User: The target is CyaY, a bacterial relative of frataxin involved in iron-sulfur cluster assembly.

Target sequence: MEIKVFHQLADTLFDEIERDIDTFAEQFDTDIDFESHGNVITITFENNNKIIINTQEPLLQIWMATPQQGYHFENKEGNWICNRSGIPFKQLFSQSVINQIKD

Starting design, an 89-residue minibinder: GIRRFKVEIEVKDKGKTYRYVFRLPVDPDKPREPSTSNPEIKLLEDILYEYLAKGLSEEDIFNAVLNHFRNVIGMDITPSDLKIIIREQ

The predicted pose of the binder on its target:
């Protein structure tokens, strides 16, 4: 994968994450803050736990760190897929966000 | 086989010096989950482990760690504020 294509795909994912956070905050009537700095999104929940999502450019990967686990995603045919479990980013991200809201 | 690294990180921010020491038994065939529940520290250890396991350069590691302190931790630092010593044991 070319680095310019990686950046385009990562930017698209980051835009979706930001919209999804707003949707989760509204859906669960809860305060969820996020900050975006360079290639990093930091999501902070009411309990002060964090989910951190960033790019690892030399690896062409997207990483997500939660209090419970770290995940590494590779783009497979336009989809961000966890390289250990095979589970798509959107599913793991949604589960992780909901776990932090309900914890 | 397993390669063992000691990674020492020193970062200076606003007149304070922060020090981290990681002892990493790196096996390229076995992923490792960091023991901490702190995502910021988990991510830092994961950078070190994965970049060492993949044989990425010390320059790649330095840049990834610098980016971590700048964009994850939020430090306003320059490259001269960061020192990383990597020793295989």
């Amino acid at each position: 994968m070319e680095i310019k294509v990686f950046h385009q795909l990562a930017d698209t994912l980051f835009d979706e994450i930001e919209r999804d956070i707003d949707t989760f905050a509204e859906q669960f009537d809860t305060d969820i803050d996020f900050e975006s700095h360079g290639n990093v999104i930091t999501i902070t929940f009411e309990n002060n736990n964090k989910i951190i999502i960033n790019t690892q450019e030399p690896l062409l990967q997207i990483w997500m760190a939660t209090p419970q686990q770290g995940y590494h995603f590779e783009n497979k045919e336009g989809n961000w897929i966890c390289n250990r479990s095979g589970i798509p980013f959107k599913q793991l991200f949604s589960q992780s966000v909901i776990n932090q809201i309900k914890d | 086989g397993i390669r063992r690294f000691k990674v020492e990180i020193e970062v200076k921010d606003k007149g304070k010096t922060y020090r981290y020491v990681f002892r990493l038994p790196v096996d390229p065939d076995k992923p490792r989950e960091p023991s901490t529940s702190n995502p910021e520290i988990k991510l830092l250890e994961d950078i070190l482990y994965e970049y060492l396991a993949k044989g990425l350069s010390e320059e790649d590691i330095f840049n990834a760690v610098l980016n971590h302190f700048r964009n994850v931790i939020g430090m306003d630092i320059t490259p001269s504020d960061l020192k990383i010593i990597i020793r295989e044991q």

Where is the site?

Model: It lies mainly on a face of the target's strands, including H37, V40, K50, I52, N54, Q56, W63, A65, T66 and H72. Helical P58 and L59 border it, as do loop residues such as P67 and R84. All structures and effects here are computed, not measured, coming from a model's rating of its predicted interface. Each round is compared with the baseline, the best design so far.

User: The first substitution is D60E. In the binder's second helix, D60 grazes target P58. What happens?

Model: The predicted effect is negative. The longer glutamate still only grazes P58, and binder K42 loses target Q69. The contacts offer no clear explanation.

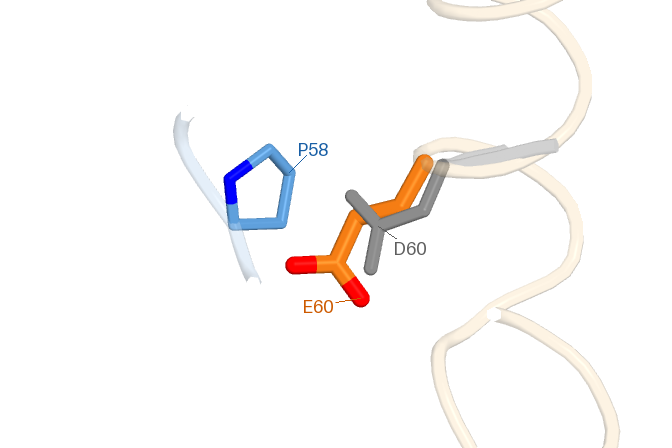
D60E near target P58, with the old side chain gray, the new one orange and target residues blue, as in every close-up. The close-ups each come from a single predicted structure, whose polar contacts are dashed; the text counts only contacts that most of the models share.

User: What about P31R, at a binder loop proline that rests against target R84?

Model: Computed binding stays about level. Arginine hydrogen-bonds to target H72 and still touches R84, but the neighboring positive charges may offset any gain. Binder N67 also loses its hydrogen bond to target N39.

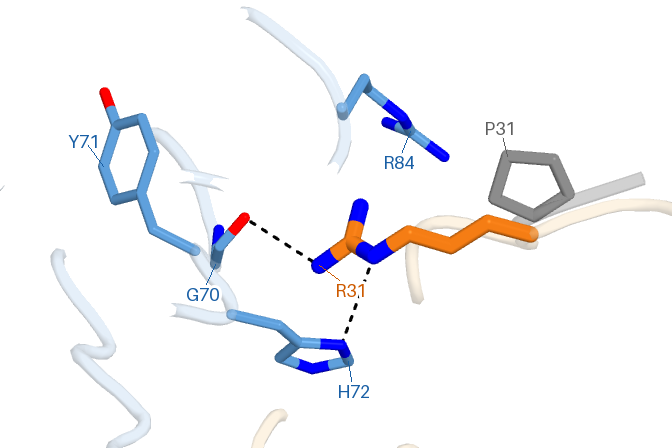
P31R with target G70, Y71, H72 and R84.

User: Binder L56, in a loop, lies against target L59. What does L56A do?

Model: It is predicted to impair binding. Alanine makes no lasting target contact, probably because it is too short to preserve the hydrophobic pairing of the leucines.

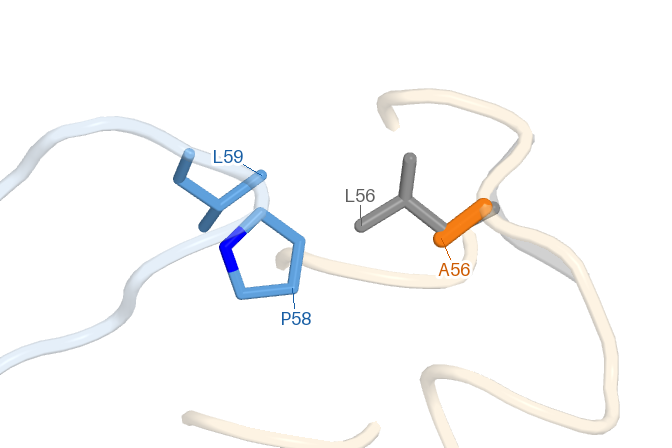
L56A beside target P58 and L59.

User: In the binder's first helix, E40 forms a salt bridge with target K50 and touches I52. How does E40A fare?

Model: Predicted binding hardly changes. The bridge disappears and alanine only brushes I52, suggesting that this charge pair contributes little overall. The starting design remains the baseline.

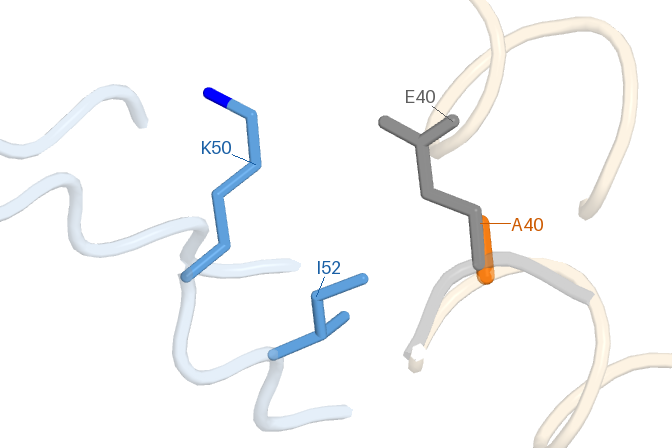
E40A with target K50 and I52.

User: Binder L43 and I47, in the same helix, both contact target W63. What comes of L43F/I47V?

Model: This is expected to be a weaker binder. Both keep W63, and phenylalanine also reaches target I52, N54, M64 and A65, while binder P39 loses target T66. The ring may crowd the helix, or valine may fill its space less well; the pair cannot be separated.

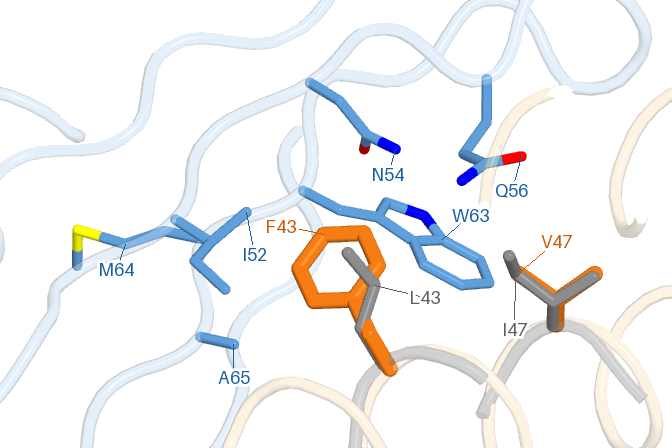
L43F/I47V among target I52, N54, Q56, W63, M64 and A65.

User: Back at binder E40, with its bridge to target K50 and contact with I52, what about E40F?

Model: Computed binding goes down. The ring lies against both residues, but neighboring binder P39 loses target A65, T66 and P67. Since alanine is tolerated here, bulk displacing the helix's start is a likelier cause than the missing charge.

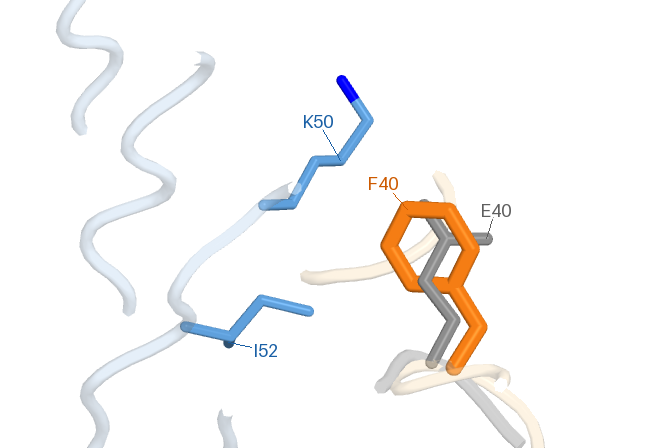
E40F against target K50 and I52.

User: Binder P39 sits at that end of the helix, against target I52, A65, T66 and P67. What does P39V do?

Model: It is predicted to improve binding and becomes the baseline. Valine keeps the same partners, and its branched side chain may fit this largely nonpolar patch better. Elsewhere, binder K42 trades target Q69 for a hydrogen bond to the P67 backbone, binder E50 bridges to target R84, and binder D60 settles against target P58, although the binder's E40 loses target I52 and its N67 loses target N39.

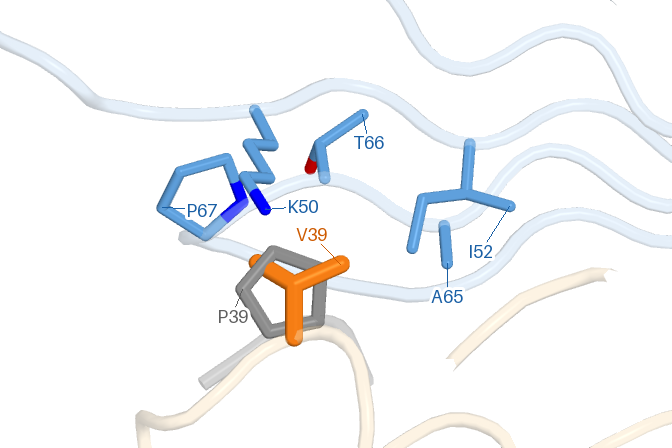
P39V with target K50, I52, A65, T66 and P67.

User: Binder Y51 hydrogen-bonds to target Q56 and touches P58 and L59, while binder V72, in the second helix, contacts target V40 and I52. How about Y51Q/V72K?

Model: The predicted effect is strongly negative. The model cannot place this variant reliably, so its contacts are unknown. Losing an aromatic ring and putting a charge against hydrophobic residues are both plausible causes, but neither is tested alone.

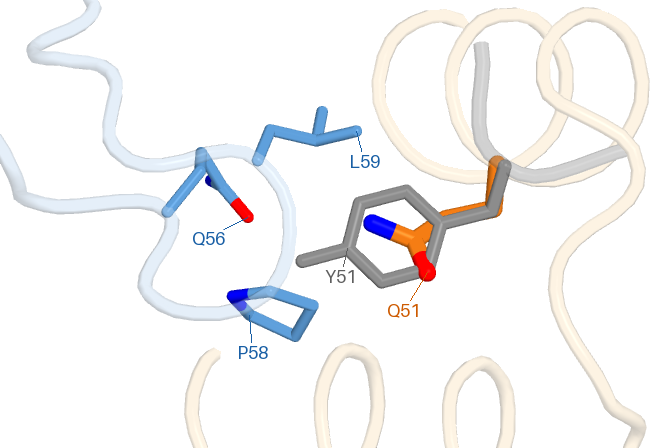
Y51Q, with the variant laid onto the earlier design's pose, near target Q56, P58 and L59.

User: What does I47Y do to the binder isoleucine resting on target W63?

Model: Computed binding goes down sharply. Tyrosine keeps W63, touches target Q56 and hydrogen-bonds to target N54, yet those additions do not explain the drop. The ring may be too large for this central position.

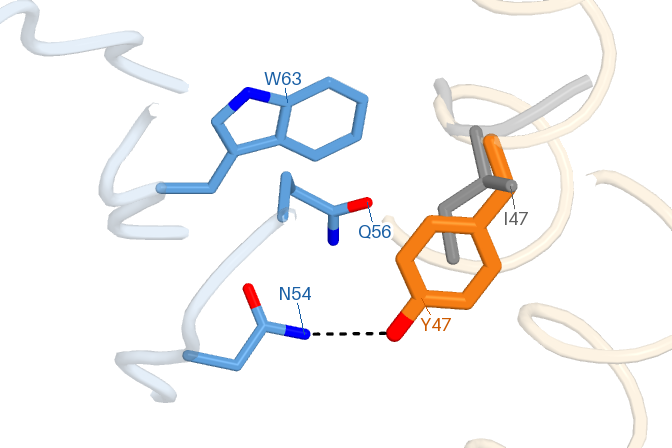
I47Y with target N54, Q56 and W63.

User: Binder P31 still touches target R84. What about P31E?

Model: The predicted effect is neutral. Glutamate keeps the contact and adds a salt bridge with R84. With neither charge making a difference here, this loop position appears permissive.

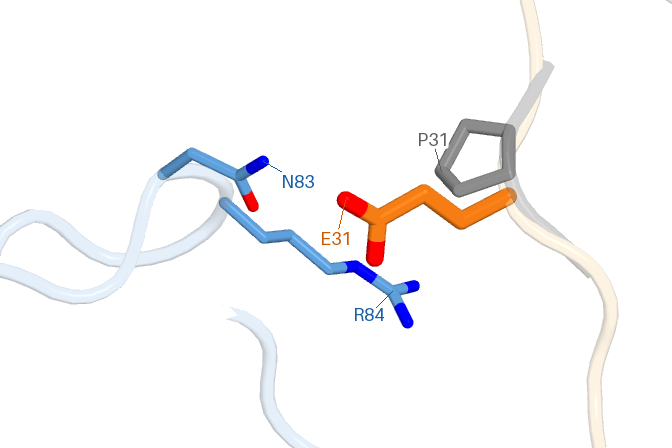
P31E near target N83 and R84.

User: The baseline's V39 contacts target I52, A65, T66 and P67. How does V39A compare?

Model: A weaker binder is expected. Alanine only skims those residues and target K50, and binder K42 loses its hydrogen bond to the target backbone. A methyl group probably leaves the patch underfilled, so valine stays.

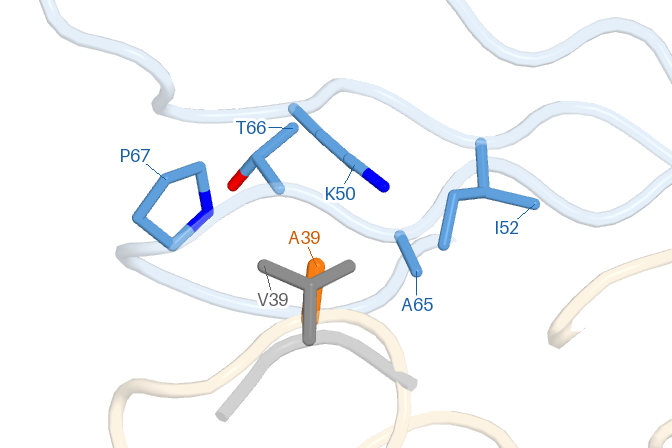
V39A with target K50, I52, A65, T66 and P67.

User: In the binder's second helix, N71 touches target H37 and V40. What follows from N71H?

Model: Computed binding is essentially unchanged. Histidine keeps V40 but loses H37, suggesting that this particular contact with H37 matters little.

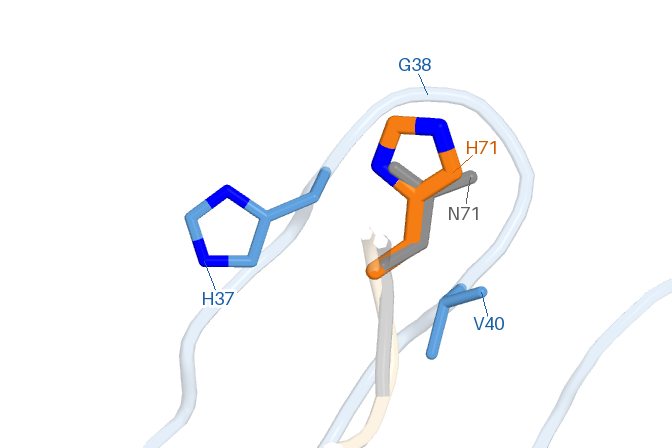
N71H near target H37, G38 and V40.

User: Binder E50 lies against target W63 and H72 and bridges to R84, while binder loop residue G74 has no lasting target contact. What does E50T/G74L do?

Model: The predicted effect is positive, and both substitutions join V39 in the baseline. Threonine keeps W63 and H72 without the bridge, leucine reaches target H37, and binder N67 regains its hydrogen bond to target N39. Leucine's added nonpolar surface may help, as may a shorter, uncharged residue beside the target's rings, but neither can take individual credit.

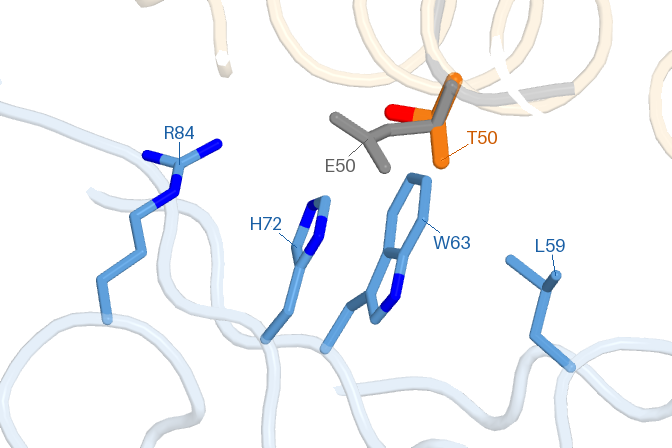
The E50T substitution with target L59, W63, H72 and R84.

User: In this baseline, binder loop residue E33 forms a salt bridge with target R84. What about E33P?

Model: Predicted binding holds steady. Proline has no persistent target contact, so the bridge seems dispensable.

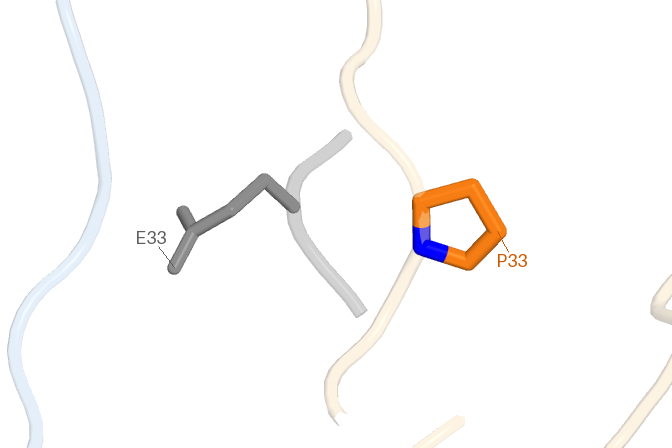
E33P, with the old binder laid onto the new pose and no target residue close enough to draw.

User: And E33D, which shortens that partner of target R84 but keeps its charge?

Model: The predicted effect is again negligible. Aspartate also loses steady contact, consistent with an exposed charge pair worth little in water. The baseline keeps E33.

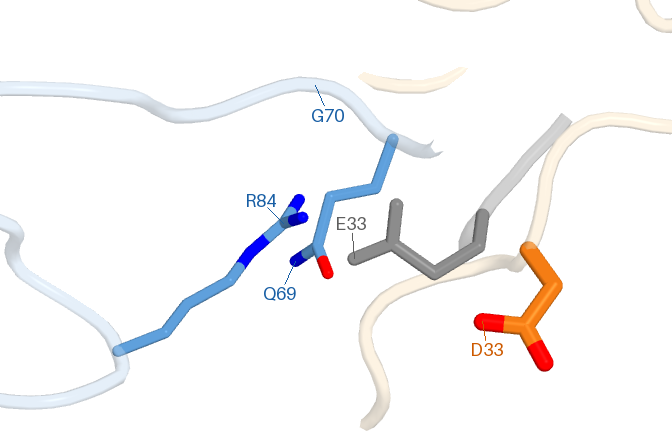
E33D with target Q69, G70 and R84.

User: Binder K42, in the first helix, touches target P67 and hydrogen-bonds to its backbone. How does K42H fare?

Model: Computed binding goes up, and H42 enters the baseline. Histidine lies against target A65 and hydrogen-bonds to the T66 backbone, while the binder's P34 and S37 gain target Q69 and P67, respectively. A compact ring may let the helix and preceding loop sit closer than lysine does.

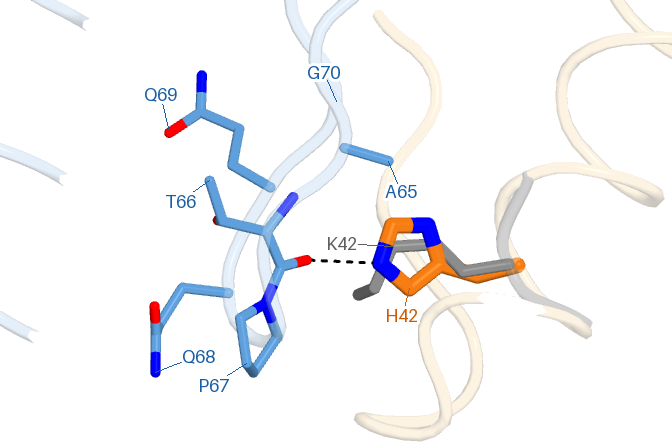
K42H beside target A65, T66, P67, Q68, Q69 and G70.

User: Binder N71 still contacts target H37 and V40. What does N71M do?

Model: It is expected to bind about as well as the baseline. Methionine keeps both contacts, so extra hydrophobicity seems to offer little here, and asparagine stays.

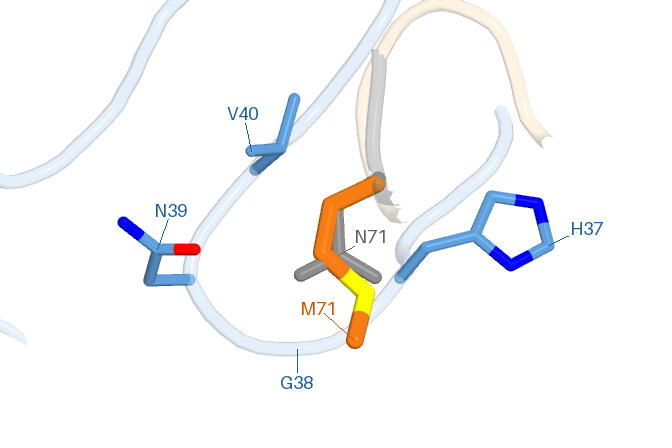
N71M with target H37, G38, N39 and V40.

User: What about V39I/N71V, with binder V39 on target I52, A65, T66 and P67, and binder N71 on target H37 and V40?

Model: The pair is predicted to impair binding. V71 keeps its partners, but I39 trades target P67 for K50, and the binder's S37, H42 and D60 lose target P67, A65 and P58, respectively. Isoleucine may overfill its patch, though valine at 71, a relatively poor helix former, could also be responsible.

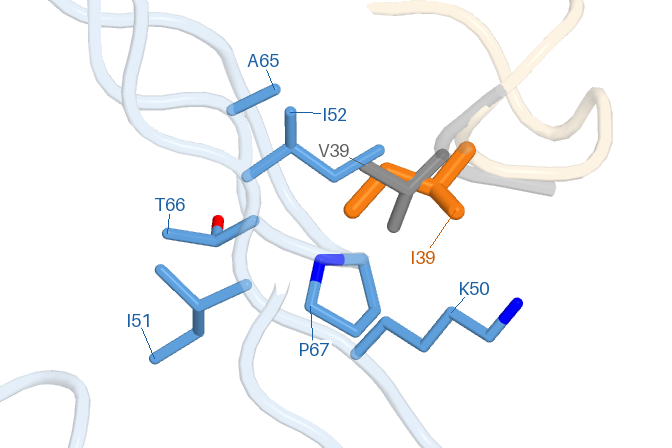
The V39I substitution with target K50, I51, I52, A65, T66 and P67.

User: Which design is best overall, and what does this target want?

Model: The best carries P39V/K42H/E50T/G74L. It is expected to be a much stronger binder than the start, and its interface is confidently predicted.

Final sequence: GIRRFKVEIEVKDKGKTYRYVFRLPVDPDKPREPSTSNVEIHLLEDILYTYLAKGLSEEDIFNAVLNHFRNVILMDITPSDLKIIIREQ

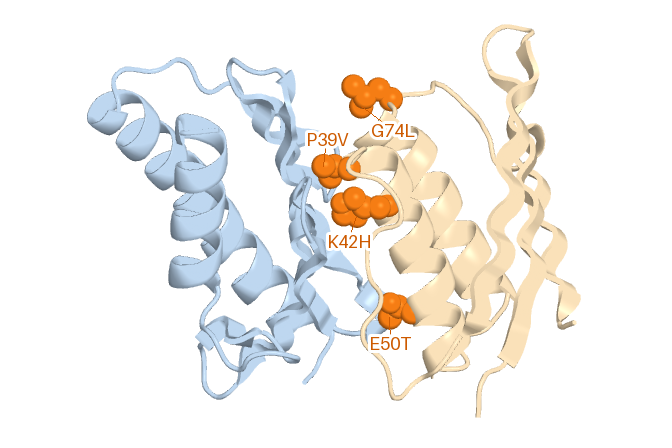
The whole final complex, with the target pale blue, the binder pale orange and side chains that differ from the start as orange spheres.

The predictions favor a closely fitted first helix across the target's strands. Binder position 39 does best with valine against target I52 and A65 through P67, and position 42 with histidine bonding to the target backbone. The binder's aliphatic L43 and I47 cover target W63, and its L56 supplies the hydrophobic reach to target L59.

Binder T50, by target W63 and H72, and binder L74, on target H37, are favored as a pair. The binder's aromatic Y51 and nonpolar V72 look worth keeping, though they are only tested together. Binder positions 31, 33 and 71 tolerate the single substitutions tried, and the salt bridges to target K50 and R84 appear optional.

The predictions argue against aromatic bulk at binder positions 40 and 47, alanine at 39 or 56, and glutamate at 60. Overall, they favor side chains sized to the available space over those that simply add contacts.